Client: The target is the gammaproteobacterial protein GrpE: MTGQPDRPQADNQDRPAADEPLPEDAGAESTPSADNGELGVLQAQADENWDKYLRAMAELDNVRKRSQRDVENARKYALEPFARELLNVRDSLEMGLATSAGAEPEPLRQGFEATLKQLATTMEQFGIEVLDPHGEPFDPQQHEAMAMQPSPDVEPGTVLTVYQKGYSLNGRLLRPARVVVSAAVDAD

The starting minibinder is: MKSEIERIAEELAEEVEELFEIIEEIYESNGSDNPEEIIEAAEKLSEIAELISELIEIVEKKS

Consultant: Every structure here, and every gain, loss or lack of change, is estimated by computation rather than measured.

Client: What happens with Ile5→Leu, Ala13→Ile and Pro35→Arg in the binder?

Consultant: Predicted binding is reduced. Originally, Ile5 only grazes the target's Leu97 and Ser100, while Ala13 and Pro35 make no steady contact. The mutant cannot be placed confidently on GrpE, and those sparse contacts don't explain why.

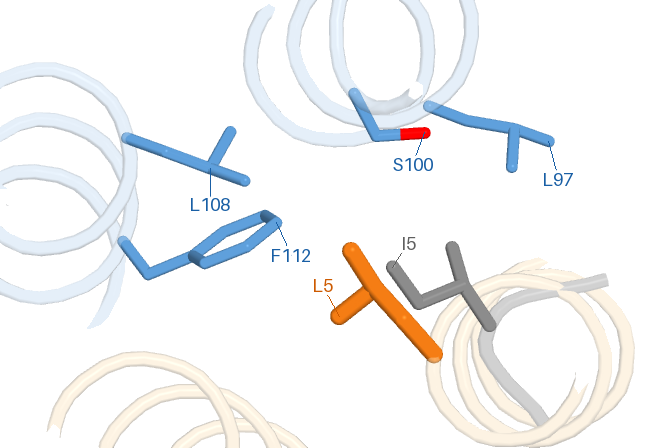
Ile5→Leu near the target's Leu97, Ser100, Leu108 and Phe112, with the old side chain gray, the new one orange and target residues blue. Dashes in these pictures mark polar contacts in a single prediction; only those that persist from model to model count as bonds in the text.

Client: And Leu45→Ala?

Consultant: This mutant is expected to be a weaker binder. Leu45, in the binder's second helix, rests against the target's Phe82 and Met123. Alanine probably leaves that hydrophobic patch underfilled, and no reliable pose emerges.

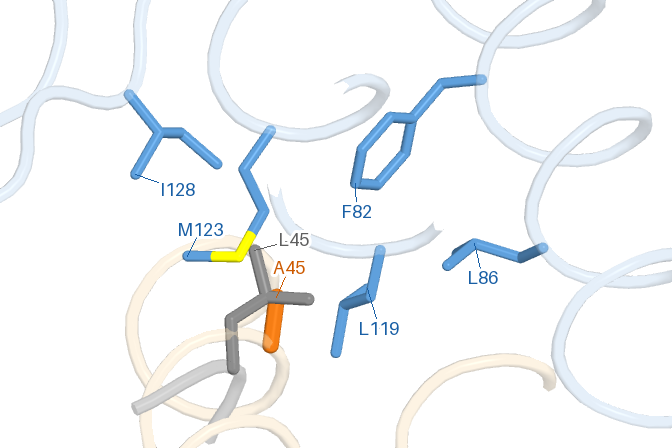
Leu45→Ala beside the target's Phe82 and Met123.

Client: What about Leu12→Tyr, Ile39→Ala and Ile56→Thr?

Consultant: The modelled interaction gets weaker. On the target, Leu12 normally meets Leu93, Ile39 meets Leu174 and Arg175, and Ile56 meets Phe112 and Glu113. Changing size or polarity at these nonpolar positions may disturb packing, but the mutant's placement is uncertain and no single substitution can be blamed.

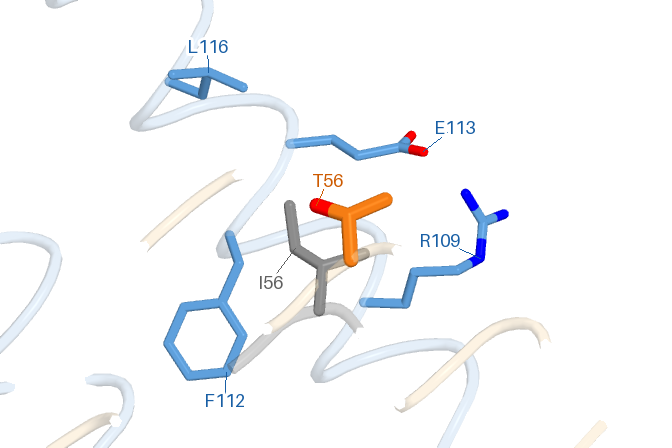
Ile56→Thr near the target's Phe112 and Glu113.

Client: How does Ala49→Lys fare?

Consultant: It reduces predicted binding. Ala49 lightly brushes the target's Leu116 and Leu119. A long, charged side chain probably fits poorly beside those leucines, though there is no trustworthy pose to confirm it.

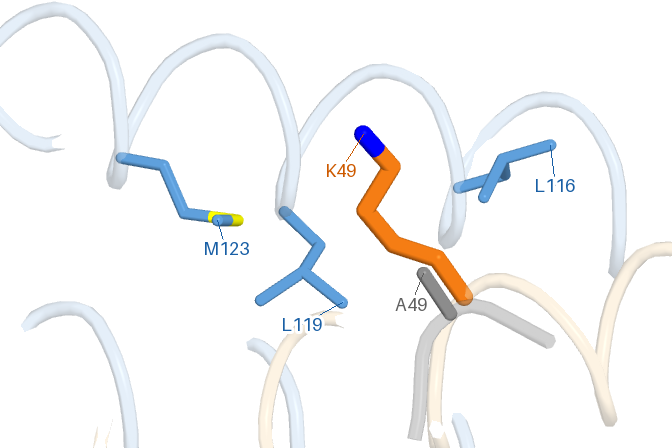
Ala49→Lys facing the target's Leu116, Leu119 and Met123.

Client: And Asp33→Asn?

Consultant: A weaker binder is expected. Asp33, in the loop between the binder's helices, makes only marginal contact with the target's Arg75. Losing the negative charge might matter there, but the mutant's docking is unresolved and so faint a contact explains little.

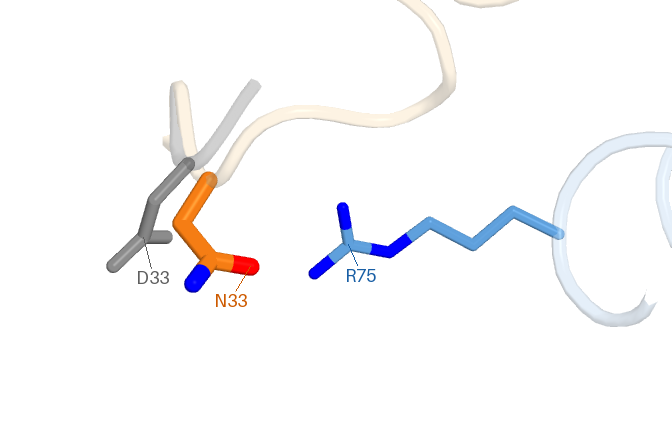
Asp33→Asn near the target's Arg75.

Client: What do Phe20→Tyr, Asn30→Met and Ile56→Val do?

Consultant: They weaken the modelled interaction, leaving no dependable pose. Phe20 ordinarily lies on the target's Leu86 and Leu87, and Asn30 on its Glu72 and Lys76. A hydroxyl among leucines, a greasy residue among charges or less reach from position 56 toward the target's Phe112 could each contribute.

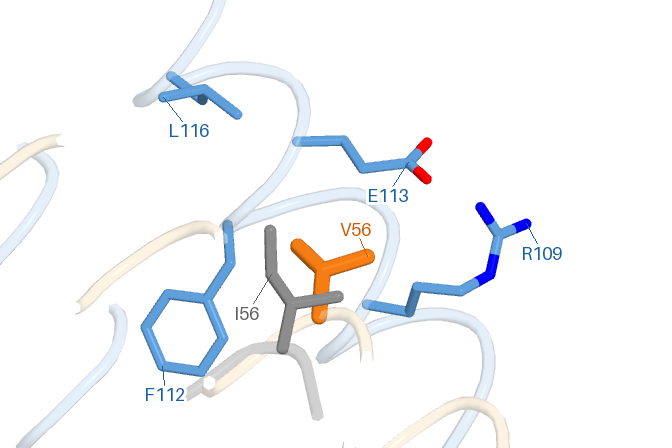
Ile56→Val beside the target's Phe112 and Glu113.

Client: How about Leu12→Phe, Ile26→Pro and Leu45→Phe?

Consultant: Predicted binding is reduced, and the binder's position becomes uncertain. Proline could distort the first helix where Ile26 touches the target's Leu79, while the rings could crowd its Leu93 and Phe82. These effects can't be separated, so the starting design remains the running best.

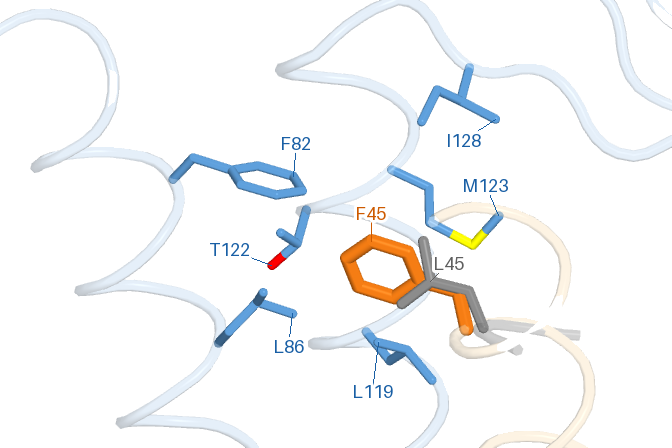
Leu45→Phe near the target's Phe82 and Met123.

Client: And Glu17→Asp, Pro35→Arg and Ser46→Asp?

Consultant: Predicted binding is improved, making this the running best. Unlike the proline, Arg35 reaches the target, hydrogen-bonding to the backbone of Leu173 and Leu174. Where Ser46 made only glancing contact, Asp46 nestles against the target's Val130 and Tyr167 and forms a salt bridge with its Lys165. Asp17 just reaches the target's Arg90. Together these gains apparently outweigh the contacts lost by the binder's Asn30 and Ser63.

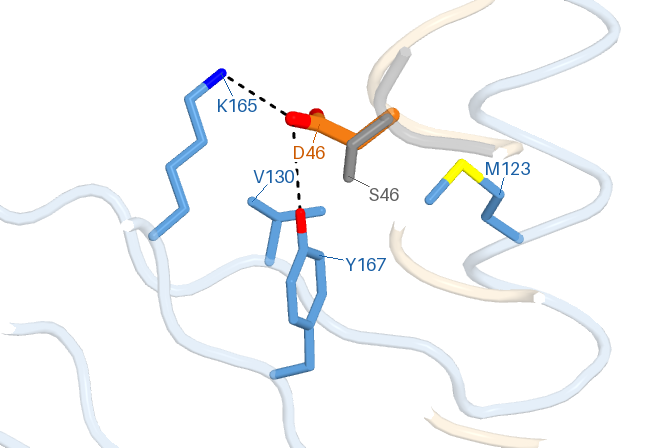
Ser46→Asp among the target's Val130, Lys165 and Tyr167.

Client: From there, what about Ala9→Pro, Arg35→Val and Glu43→Ser?

Consultant: The modelled interaction gets weaker, with no convincing pose. Proline may bend the helix where Ala9 touches the target's Leu97. Valine cannot supply arginine's side-chain hydrogen bonds, and serine cannot replace Glu43's salt bridge to the target's Arg175. Any of these could be responsible.

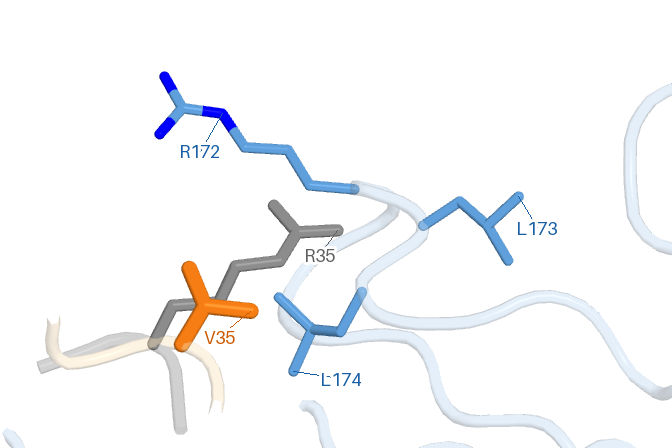
Arg35→Val beside the target's Leu173 and Leu174.

Client: And Ala13→Ile alone?

Consultant: This mutant is expected to be a much stronger binder and becomes the running best. Alanine had no steady partner, whereas isoleucine settles against the target's Leu93 and Glu94. The binder's Glu6 and Glu10 also gain contact with the target's Leu97. The larger hydrophobic side chain probably fills a gap and seats the first helix better.

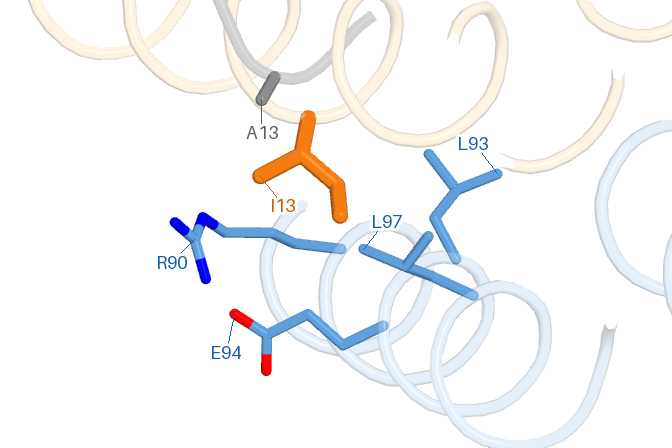
Ala13→Ile near the target's Arg90, Leu93, Glu94 and Leu97.

Client: What comes of Ile39→Phe, Ala42→Met and Glu43→Arg?

Consultant: Predicted binding is reduced. Met42 spreads beyond the target's Tyr167 to Ile128, Ser168, Leu169 and Leu174, while Phe39 trades the target's Leu174 for Tyr167. Arg43, however, loses the salt bridge to the target's Arg175. Like charges or crowding may be the cost, so wider contact alone is no guarantee.

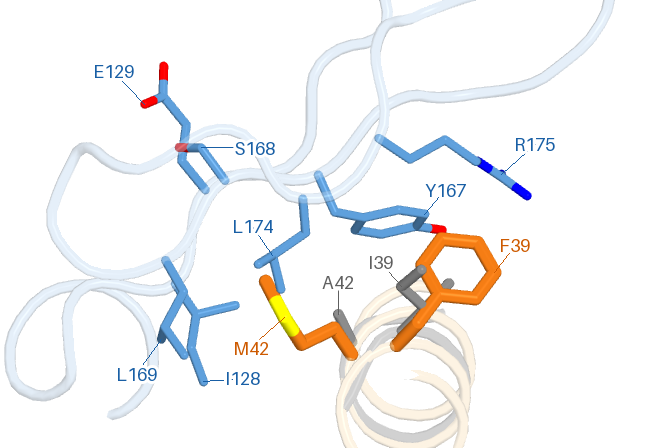
Ala42→Met and Ile39→Phe near the target's Ile128, Tyr167, Leu174 and Arg175.

Client: And Ala42→Gly?

Consultant: The modelled interaction weakens. Alanine's methyl group sits against the target's Tyr167, whereas glycine scarcely reaches that ring or Ile128. The binder's Ile52 also loses the target's Leu93, although Ile5 gains its Phe112. Poorer packing and a more flexible helix are plausible causes.

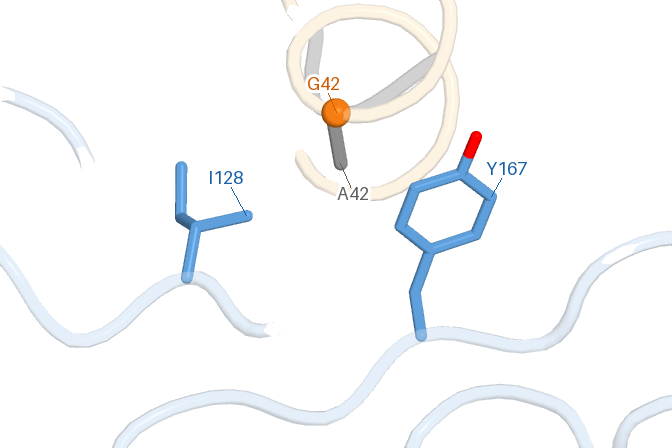
Ala42→Gly beside the target's Ile128 and Tyr167.

Client: What about Glu60→Asp?

Consultant: Predicted binding is essentially unchanged. Glu60 lies against the target's Arg109 but near its similarly charged Glu113. The shorter aspartate avoids that neighbour and forms a salt bridge with Arg109, yet brings no clear benefit, so Glu60 stays.

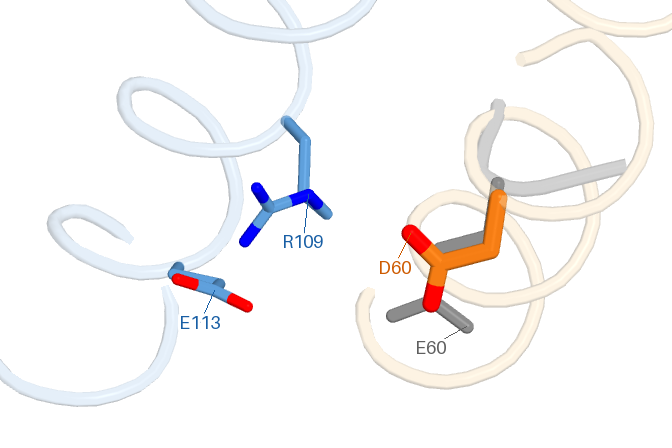
Glu60→Asp near the target's Arg109 and Glu113.

Client: And Leu12→Ala with Ile39→Leu?

Consultant: The modelled interaction gets stronger, and both carry forward in the running best. Ala12 still touches the target's Leu93, so bulk seems unnecessary there. Leu39 keeps the target's Arg175 and exchanges its Leu174 for Tyr167, while the binder's Ile5 gains the target's Phe112. The helices may sit more snugly, but the credit can't be divided.

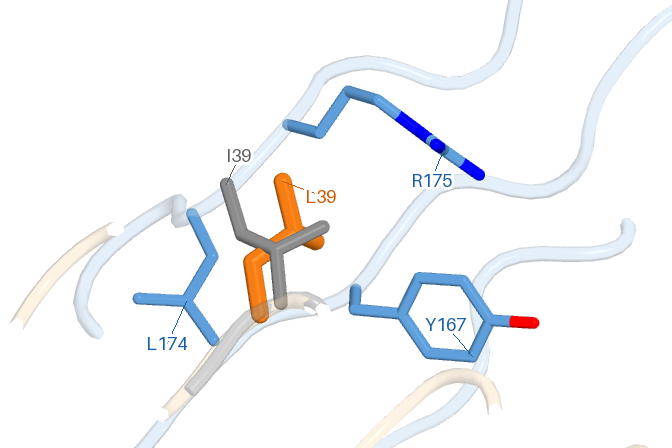
Ile39→Leu among the target's Tyr167, Leu174 and Arg175.

Client: How do Ile5→Leu and Ser29→Gly fare?

Consultant: They leave predicted binding about the same and aren't kept. Leucine covers the target's Phe112 as isoleucine does, while Gly29 loses serine's backbone hydrogen bond to the target's Arg75. Every substitution in the first mutant has now been tolerated elsewhere, suggesting that context matters.

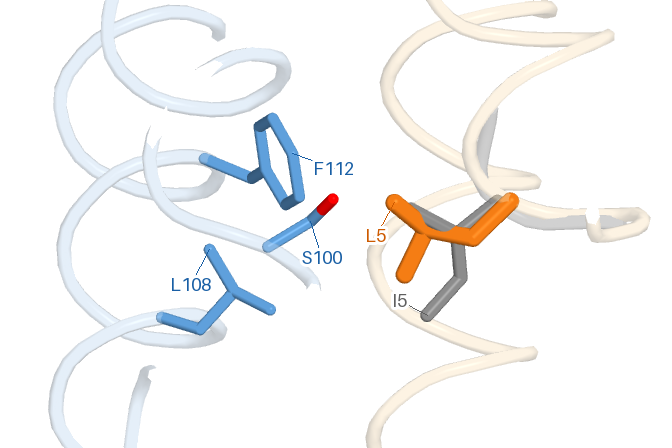
Ile5→Leu near the target's Ser100, Leu108 and Phe112.

Client: And Ser29→Gly with Ala41→Ile?

Consultant: The modelled interaction holds roughly steady, so neither is adopted. This time Gly29 keeps the backbone hydrogen bond to the target's Arg75, which needs no side chain. Ile41 reaches the target's Phe82, where alanine had no lasting contact, without evident gain.

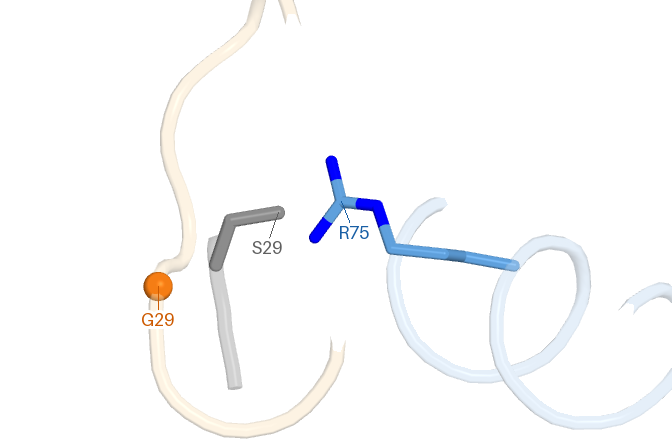
Ser29→Gly beside the target's Arg75.

Client: What about Asp17→Glu, Ile26→Leu and Asp46→Asn?

Consultant: Predicted binding shows little change, and the running best stands. Glu17 loses the salt bridge that Asp17 now makes with the target's Arg90. Asn46 still lies against the target's Val130 and Tyr167, but gives up the Lys165 salt bridge and Tyr167 hydrogen bond. Leu26 preserves isoleucine's contacts with the target's Arg75 and Leu79. The lost polar links therefore look dispensable in this combination.

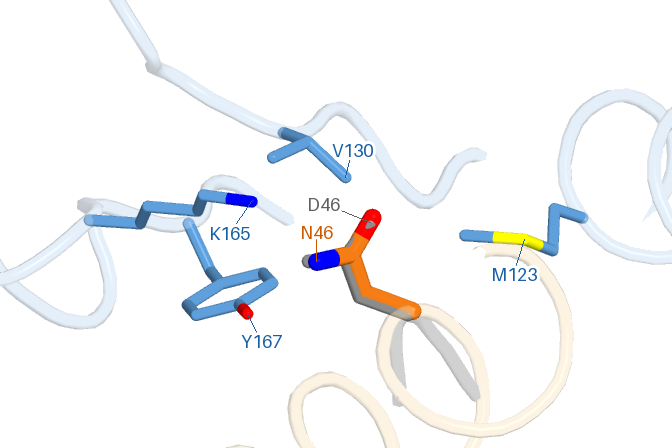
Asp46→Asn among the target's Val130, Lys165 and Tyr167.

Client: Which design is best overall?

Consultant: The one carrying Leu12→Ala, Ala13→Ile, Glu17→Asp, Pro35→Arg, Ile39→Leu and Ser46→Asp. It has a confidently modelled interface and is expected to be a much stronger binder than the starting design: MKSEIERIAEEAIEEVDELFEIIEEIYESNGSDNREEILEAAEKLDEIAELISELIEIVEKKS

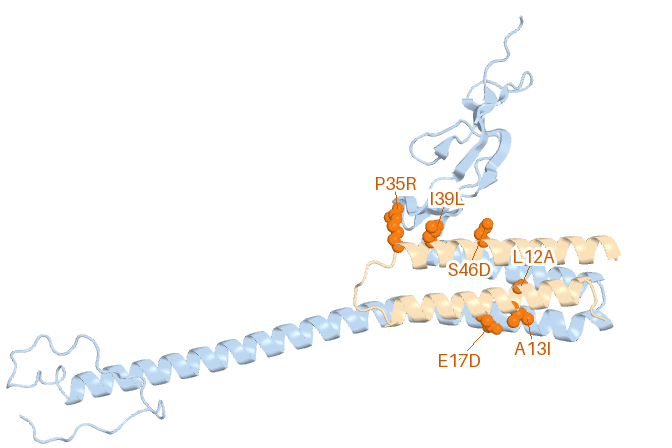
The final complex, with the target pale blue, the binder pale orange and side chains that differ from the start as orange spheres.

Client: What does this target want from a binder?

Consultant: The predictions favor well-fitted hydrophobic side chains along GrpE's helices. The clearest cases are the binder's Ile13 against the target's Leu93 and Glu94, and Leu45 against its Phe82 and Met123. The binder's Phe20 covers the target's Leu86 and Leu87, while Ile52, Ile56 and Val59 gather around its Phe112. Alanine suits binder positions 42 and 49 and suffices at 12.

By the target's strands, the predictions favor Arg35 reaching the backbone of the target's Leu173 and Leu174, Leu39 and Asp46 against its Tyr167, and Glu43 paired with its Arg175, though none was changed alone. They also favor keeping Asp33 in the binder's loop.

They argue against shrinking Leu45 or Ala42, placing lysine at 49 and, less certainly, putting proline within the first helix or positive charge at 43. An extra salt bridge or contact does not by itself assure better predicted binding.